Side chains at the interface of a minibinder and a cold shock domain protein

The target is a cold shock domain-containing protein from Actinomycetota, or possibly one domain of it: MQGKMLWFNEEKEHGFILTDEGERLYVHRDGFSPGEIPVGRCAHLAVQFEVVEENGERRASGVSAISKDPSPRARRRGASRAAS

The starting design is a minibinder of 93 residues: GLSPAEDARAKARVFDRGMRRLERLARAVGGFDVARARARMDPSTFDGLLDALELTEEVIDEAPRTRRNRAYIRELYDLREDLVREYRRLKRQ

Co-folded model of the target and the binder:
Amino acid sequence: MQGKMLWFNEEKEHGFILTDEGERLYVHRDGFSPGEIPVGRCAHLAVQFEVVEENGERRASGVSAISKDPSPRARRRGASRAAS
Amino acid sequence: GLSPAEDARAKARVFDRGMRRLERLARAVGGFDVARARARMDPSTFDGLLDALELTEEVIDEAPRTRRNRAYIRELYDLREDLVREYRRLKRQ
Repeated sequence: MQGKMLWFNEEKEHGFILTDEGERLYVHRDGFSPGEIPVGRCAHLAVQFEVVEENGERRASGVSAISKDPSPRARRRGASRAAS
Repeated sequence: GLSPAEDARAKARVFDRGMRRLERLARAVGGFDVARARARMDPSTFDGLLDALELTEEVIDEAPRTRRNRAYIRELYDLREDLVREYRRLKRQ
């Protein structure tokens, strides 16, 4: 499932996602894949995730940023890490 | 659990308290008038609570980051957290 971050509160460790289907979906810090927890402003960050139900409550799980399409120049060096 | 009517009243109470706080804070931080947006929301539904939460987030984003606004912005963050807590509490009933 895909959507975008609405906001994430680093101190309180939760936030919301707007799914592509229009649902406002709760996410806890534990719902992010390793290394994927947002730092700083994350509004509009494209994400993919699964929806799980815990204690009768829907929330996001396995949240990770959707890979941006690398520029053709970034991929020319055999790795997406290279510029030009 | 709550009956449908009790559930709707519980949501409306959370919505009304939250929106009264938001209206005061929005005016204080930059003269934002949220009354028209509030009028389009349904206070007795989960979507209404989520709309209130999103409007609160919009005010937080728009608020000028001045020294005078520091306390108001903290109250807006507190309001956002209170709305999340109440929304989740009602979802679990």

The site lies mainly on the target's strands, which present the aromatic side chains Trp7, Phe16 and Tyr26 together with Leu6, Asn9, His14, Arg24 and Glu57. Target loops add Lys12 and Arg41. The binder meets this surface with two helices. Its helix 3 sets acidic residues against the target's Arg24 and Arg41, and leucines against Trp7 and Phe16. Its helix 4 shares those rings and reaches toward the target's His14, Tyr26 and Glu57.

Every structure and every effect on binding described here is computed, not measured. Each step makes one mutation in the parent, meaning the best design so far, and compares the variant with it. Mutated residues always belong to the binder.

We begin in helix 4 with Arg88 to Asn. In simulations of the complex, this variant is predicted to bind far less favorably than the parent. Arg88 lies against the target's Tyr26, hydrogen bonds to it and forms a salt bridge with the target's Glu57, although it also sits near the like charge of target Arg59. The variant cannot be placed reliably on the target, so its contacts are unknown. A reasonable inference is that asparagine is too short and polar to cover the tyrosine ring. Arg88 stays.

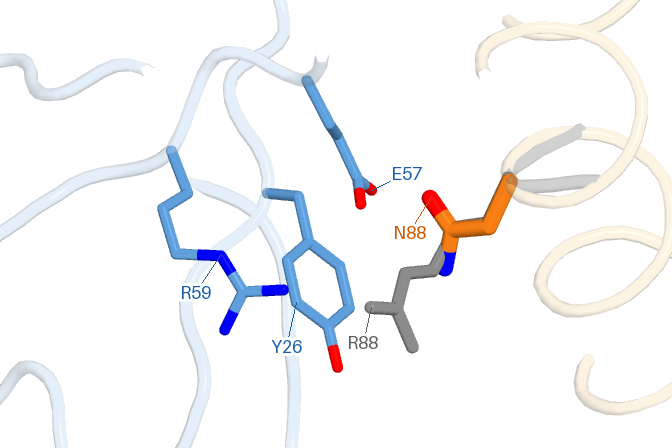
Arg88 to Asn near target Tyr26, Glu57 and Arg59, with the variant laid onto the parent's pose, the old side chain in gray, the new one in orange and the target's residues in blue. Only one of the repeated predictions is pictured each time, with dashes for its possible hydrogen bonds; the text counts only contacts that most of the models share.

Upon mutation of Asp47 to Gln, in helix 3, the complex is predicted to form less readily. Asp47 makes a salt bridge with the target's Arg24, whereas the neutral glutamine finds no lasting partner. The binder's Leu50 also loses its contact with target Phe16. Either loss could contribute, so this step alone does not show that position 47 needs a negative charge. The parent is unchanged.

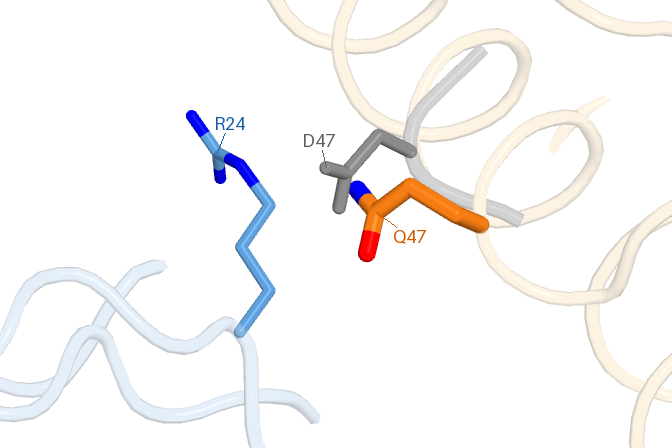
Asp47 to Gln, shown with the target's Arg24.

The next step, also in helix 3, is Leu53 to Met, and the variant is modelled as a better binder than the parent. Leucine touches both Trp7 and Phe16 of the target, while methionine rests on Phe16 alone. The binder shifts on the site, and its Val84 loses contact with target Tyr26. These losses do not explain a gain, though an unbranched, flexible side chain may let the helix settle more comfortably against the rings. Met53 is carried forward.

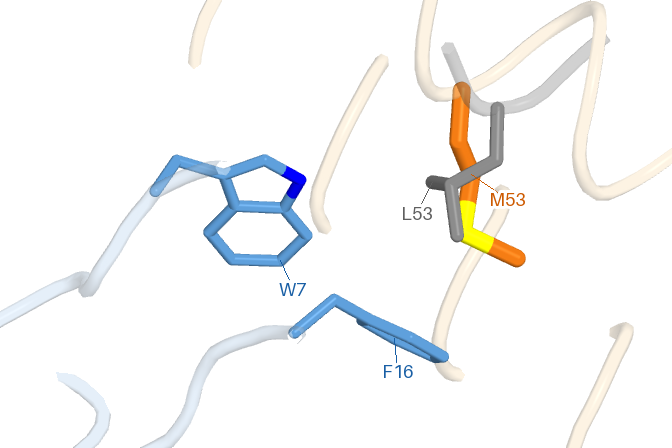
Leu53 to Met beside the target's Trp7 and Phe16.

With Asp51 to Tyr, in the same helix, the variant is computed to bind far less favorably than the parent. The aspartate's salt bridge with target Arg24 gives way to a tyrosine lying against that arginine. The pose changes, and the binder's Asp47 loses its own salt bridge to Arg24. An aromatic ring can stack on an arginine, but here that appears to be a poor substitute for a compact opposite charge. Asp51 is retained.

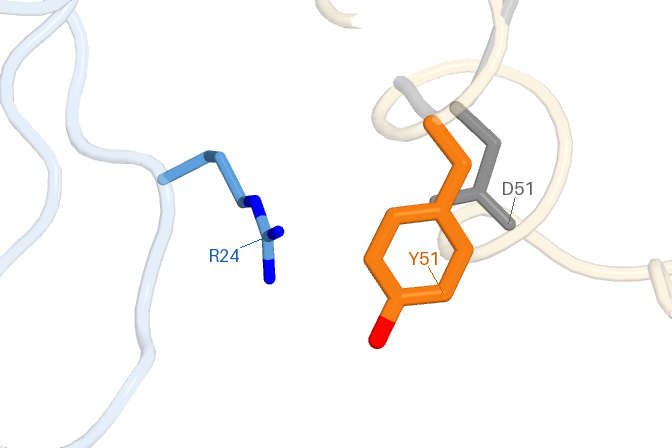
Asp51 to Tyr next to the target's Arg24.

When Phe46 is mutated to Leu, the complex is expected to form about as readily as before. This position is in helix 3, but neither side chain keeps up a contact with the target. The binder does move, and a salt bridge that the current parent makes from Arg92 to the target's Glu57 disappears at no evident cost. A tie does not replace the parent, so Phe46 remains.

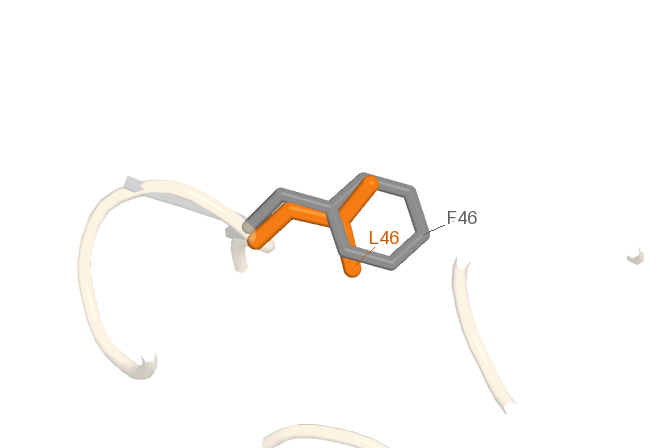
Phe46 to Leu, with the old binder laid onto the new pose and no target residue near enough to draw.

Now take the binder's own Glu57, in helix 3, which shares its name and number with a target residue. The Glu57 to Ser variant is a better predicted binder than the parent. The glutamate leans on target Trp7 and, in this parent, forms a salt bridge with target Arg41. Serine keeps the tryptophan contact and gives up the bridge, while the pose adjusts and the binder's Asp61 gains a backbone hydrogen bond to Arg41. The smaller residue perhaps allows a fit that is worth more than the charge pair. Ser57 joins Met53 in the parent.

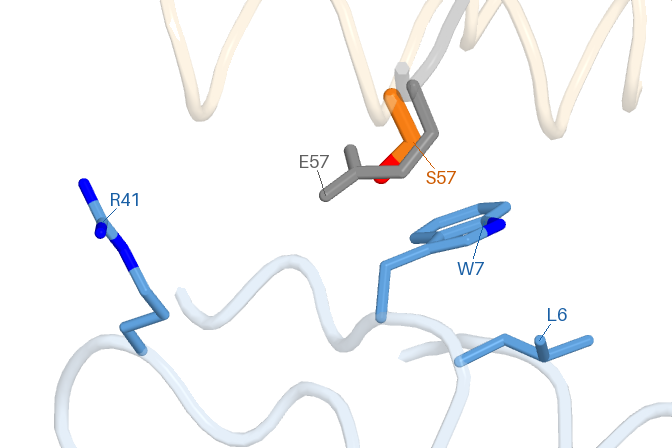
The binder's Glu57 to Ser, with target Leu6, Trp7 and Arg41.

In simulations, the Leu50 to Asn variant is predicted to bind about as favorably as the parent. From helix 3, Leu50 touches both Phe16 and Arg24 of the target. Asparagine keeps only the arginine contact, in a shifted pose. Removing a nonpolar group from an aromatic ring is often costly, so the tie suggests that this particular contact contributes little or is compensated by the movement. Leu50 is kept.

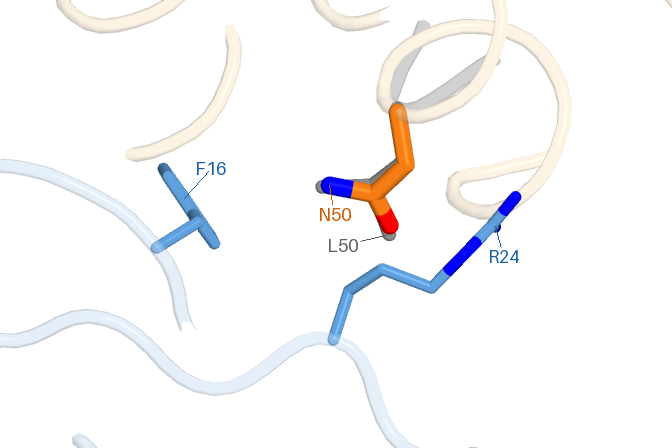
Leu50 to Asn, shown with the target's Phe16 and Arg24.

Upon mutation of Arg80 to Met, in helix 4, the modelled complex forms far less readily. Both side chains lie against the target's Trp7, and although the binder repositions, the contacts do not account for so large a drop. One possibility is that arginine's positive charge is attracted to the electron-rich indole ring, a cation-pi interaction that methionine cannot supply. The parent keeps Arg80.

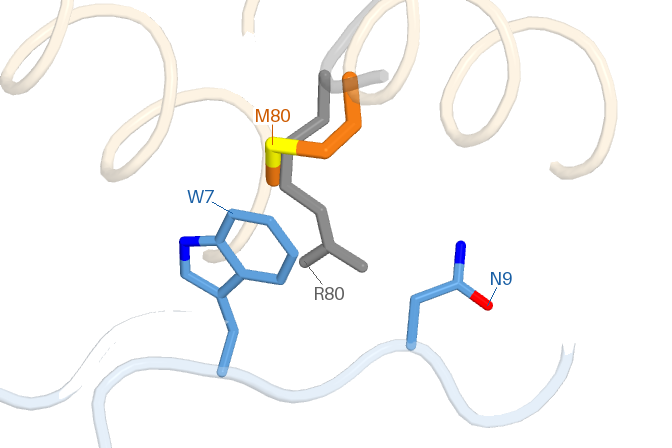
Arg80 to Met near the target's Trp7 and Asn9.

Back in helix 3, Leu50 to Glu gives a variant computed to be about as good a binder as the parent. Glutamate stays against target Arg24 and adds a salt bridge to it, but lets go of target Phe16. The pose moves, and the binder's Ser57 comes away from target Trp7. With leucine, asparagine and glutamate all faring alike, position 50 seems tolerant, and another acid near Arg24 brings no net benefit. Leu50 again stays.

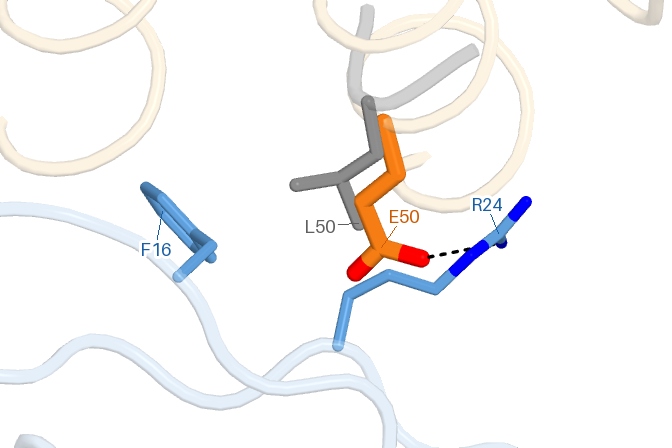
Leu50 to Glu, shown with the target's Phe16 and Arg24.

The next mutation is Arg88 to Phe, and the variant is predicted to bind more favorably than the parent. Arginine's hydrogen bond to target Tyr26 and its salt bridge to target Glu57 are gone, as is its closeness to the positive target Arg59. Phenylalanine sits against both Tyr26 and Phe16 of the target, while the binder's neighboring Tyr87 leaves Phe16. Taken with the asparagine result, this suggests that position 88 needs enough reach and nonpolar surface to cover Tyr26. Relief of charge repulsion may help, but cannot be sufficient, since asparagine removes the charge too. Phe88 is carried forward with Met53 and Ser57.

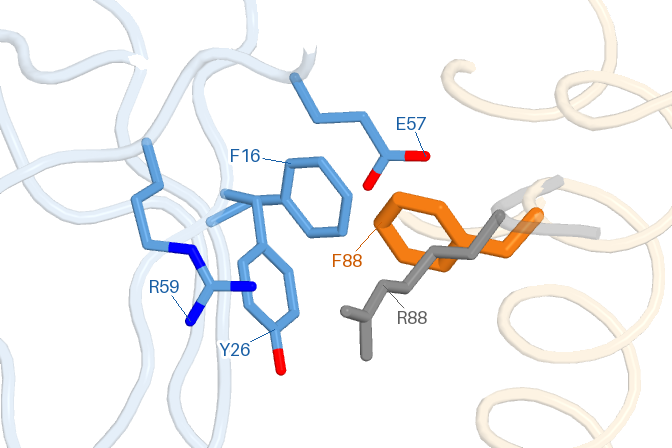
Arg88 to Phe among the target's Phe16, Tyr26, Glu57 and Arg59.

With Val84 to Glu, one turn back along helix 4, the complex is predicted to form far less readily. In this parent valine makes a nonpolar contact with target Trp7, and glutamate instead hydrogen bonds to target Trp7 and His14. As the binder shifts, its Glu81 loses a hydrogen bond to target Asn9 and approaches the like charge of target Glu11. The binder's Glu54 and Asp61 stop packing against target Arg24 and Arg41 respectively, although its Met53 gains contact with Trp7. The new hydrogen bonds probably cannot repay the cost of drawing a larger, charged group out of water and disturbing its neighbors. Val84 is retained.

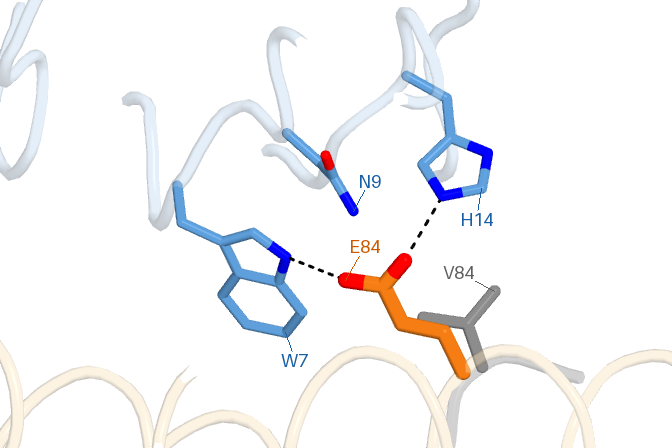
Val84 to Glu, with the target's Trp7, Asn9 and His14.

The Met53 to Gln variant is expected to be about as good a binder as the parent. Methionine rests on target Phe16, whereas glutamine only grazes that ring and target Trp7. The two side chains are similar in length and flexibility, which fits the idea that methionine's advantage over leucine comes from shape more than from nonpolar contact. Met53 remains.

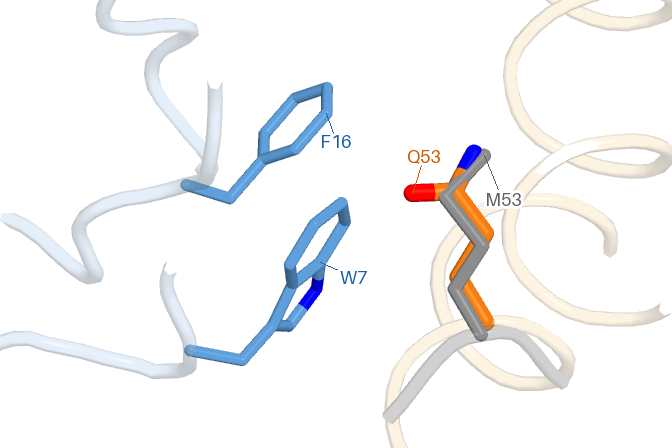
Met53 to Gln beside the target's Trp7 and Phe16.

Ser44 to Ala changes a loop of the binder, and the variant is modelled as binding about as favorably as the parent. Neither residue has a persistent contact with the target, so it is understandable that removing the hydroxyl makes little difference. Ser44 stays.

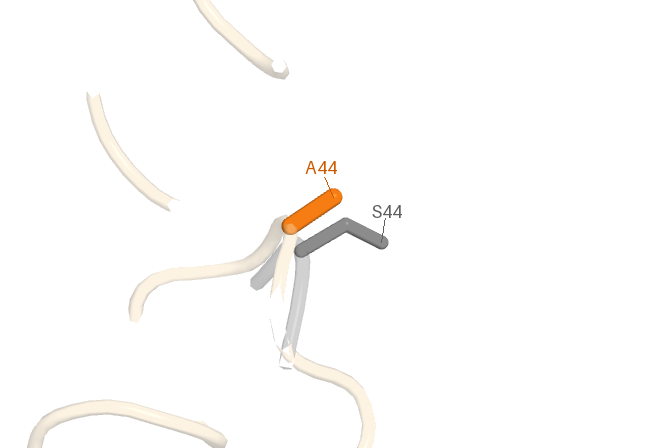
Ser44 to Ala, with no target residue close enough to be shown.

Upon mutation of Asp47 to Arg, the complex is computed to form about as readily as before. In this parent Asp47 has a salt bridge and a backbone hydrogen bond with target Arg24. Arginine loses both and puts a positive charge nearby, so the contacts do not explain the tie. It also argues against blaming the earlier glutamine result simply on lost charge, although that step had a different parent. Asp47 is kept.

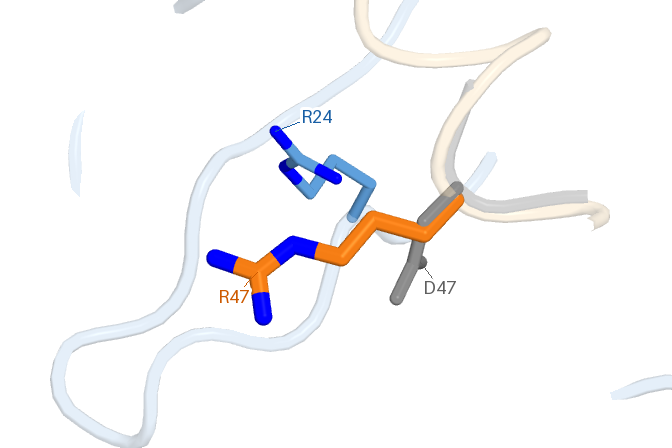
Asp47 to Arg, shown with the target's Arg24.

In helix 4, Phe88 to Met gives a variant modelled to be about as good a binder as the parent. Methionine holds on to target Tyr26 but lacks phenylalanine's contact with target Phe16. An aromatic ring therefore seems optional here, and covering Tyr26 with a sizeable nonpolar group looks like the useful feature that the two share. Phe88 stays in the parent.

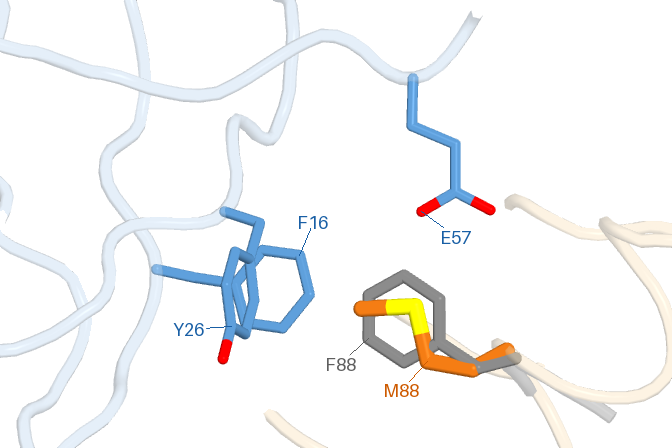
Phe88 to Met near the target's Phe16, Tyr26 and Glu57.

In simulations of the complex, the Glu81 to Trp variant is predicted to bind less favorably than the parent. From helix 4, Glu81 lies along the target's Lys12 and His14 and hydrogen bonds to its Asn9 and His14. Tryptophan preserves the packing but makes neither hydrogen bond, and a new contact between the binder's Met53 and target Trp7 does not make up the difference. This polar patch apparently values a hydrogen bond acceptor above bulk. Glu81 is retained.

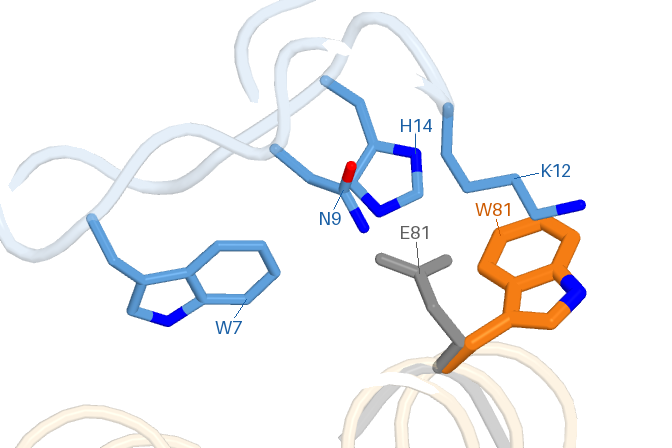
Glu81 to Trp, with the target's Trp7, Asn9, Lys12 and His14.

With Asp47 to Glu, the predicted complex forms about as readily as the parent's. The charge is conserved, yet the longer side chain only brushes target Arg24, without aspartate's salt bridge or backbone hydrogen bond. As with arginine at this position, those interactions appear dispensable in the current parent. Asp47 remains.

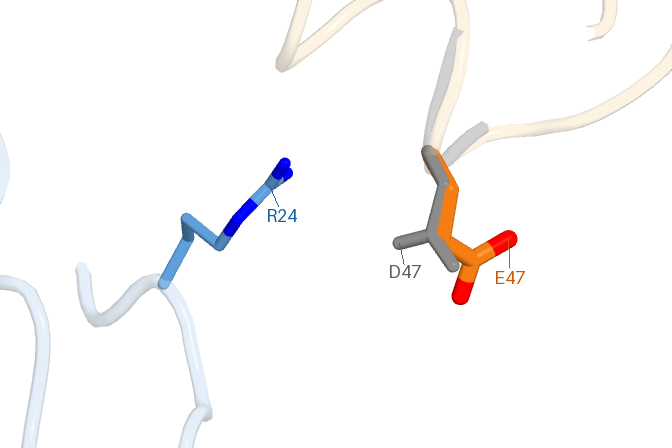
Asp47 to Glu, shown with the target's Arg24.

The best design overall carries Leu53 to Met, Glu57 to Ser and Arg88 to Phe. It is predicted to bind far better than the starting design, and its interface is modelled with confidence. Its sequence is: GLSPAEDARAKARVFDRGMRRLERLARAVGGFDVARARARMDPSTFDGLLDAMELTSEVIDEAPRTRRNRAYIRELYDLREDLVREYFRLKRQ

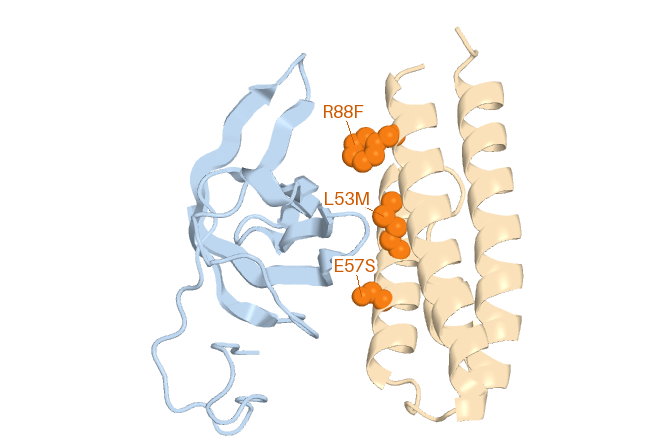
The whole final complex, with the target in pale blue, the binder in pale orange and the side chains that differ from the start as orange spheres.

For this target, the predictions favor a binder that covers the aromatic rings and meets the polar residues around them with suitable partners. Much of the interface rests on helix 4. Position 80 favors arginine against target Trp7, and position 84 a small nonpolar residue such as valine on the same ring. Position 81 favors a hydrogen bond acceptor such as glutamate for target Asn9 and His14, and position 88 a large nonpolar side chain, phenylalanine or methionine, over target Tyr26.

On helix 3, the predictions favor aspartate at position 51 to pair with target Arg24, which the binder's Glu54 also engages. They prefer a long, flexible residue at 53 near target Phe16, and the small serine over glutamate at 57 beside target Trp7. Binder positions 44, 46 and 50 tolerate the replacements tried, while position 47 gives mixed results. The changes to avoid, each with a large predicted cost, are asparagine at 88, tyrosine at 51, methionine at 80 and glutamate at 84, with tryptophan at 81 a lesser setback. An added salt bridge or hydrogen bond is no guarantee of better predicted binding here, and each should be weighed against what happens to the fit of both helices.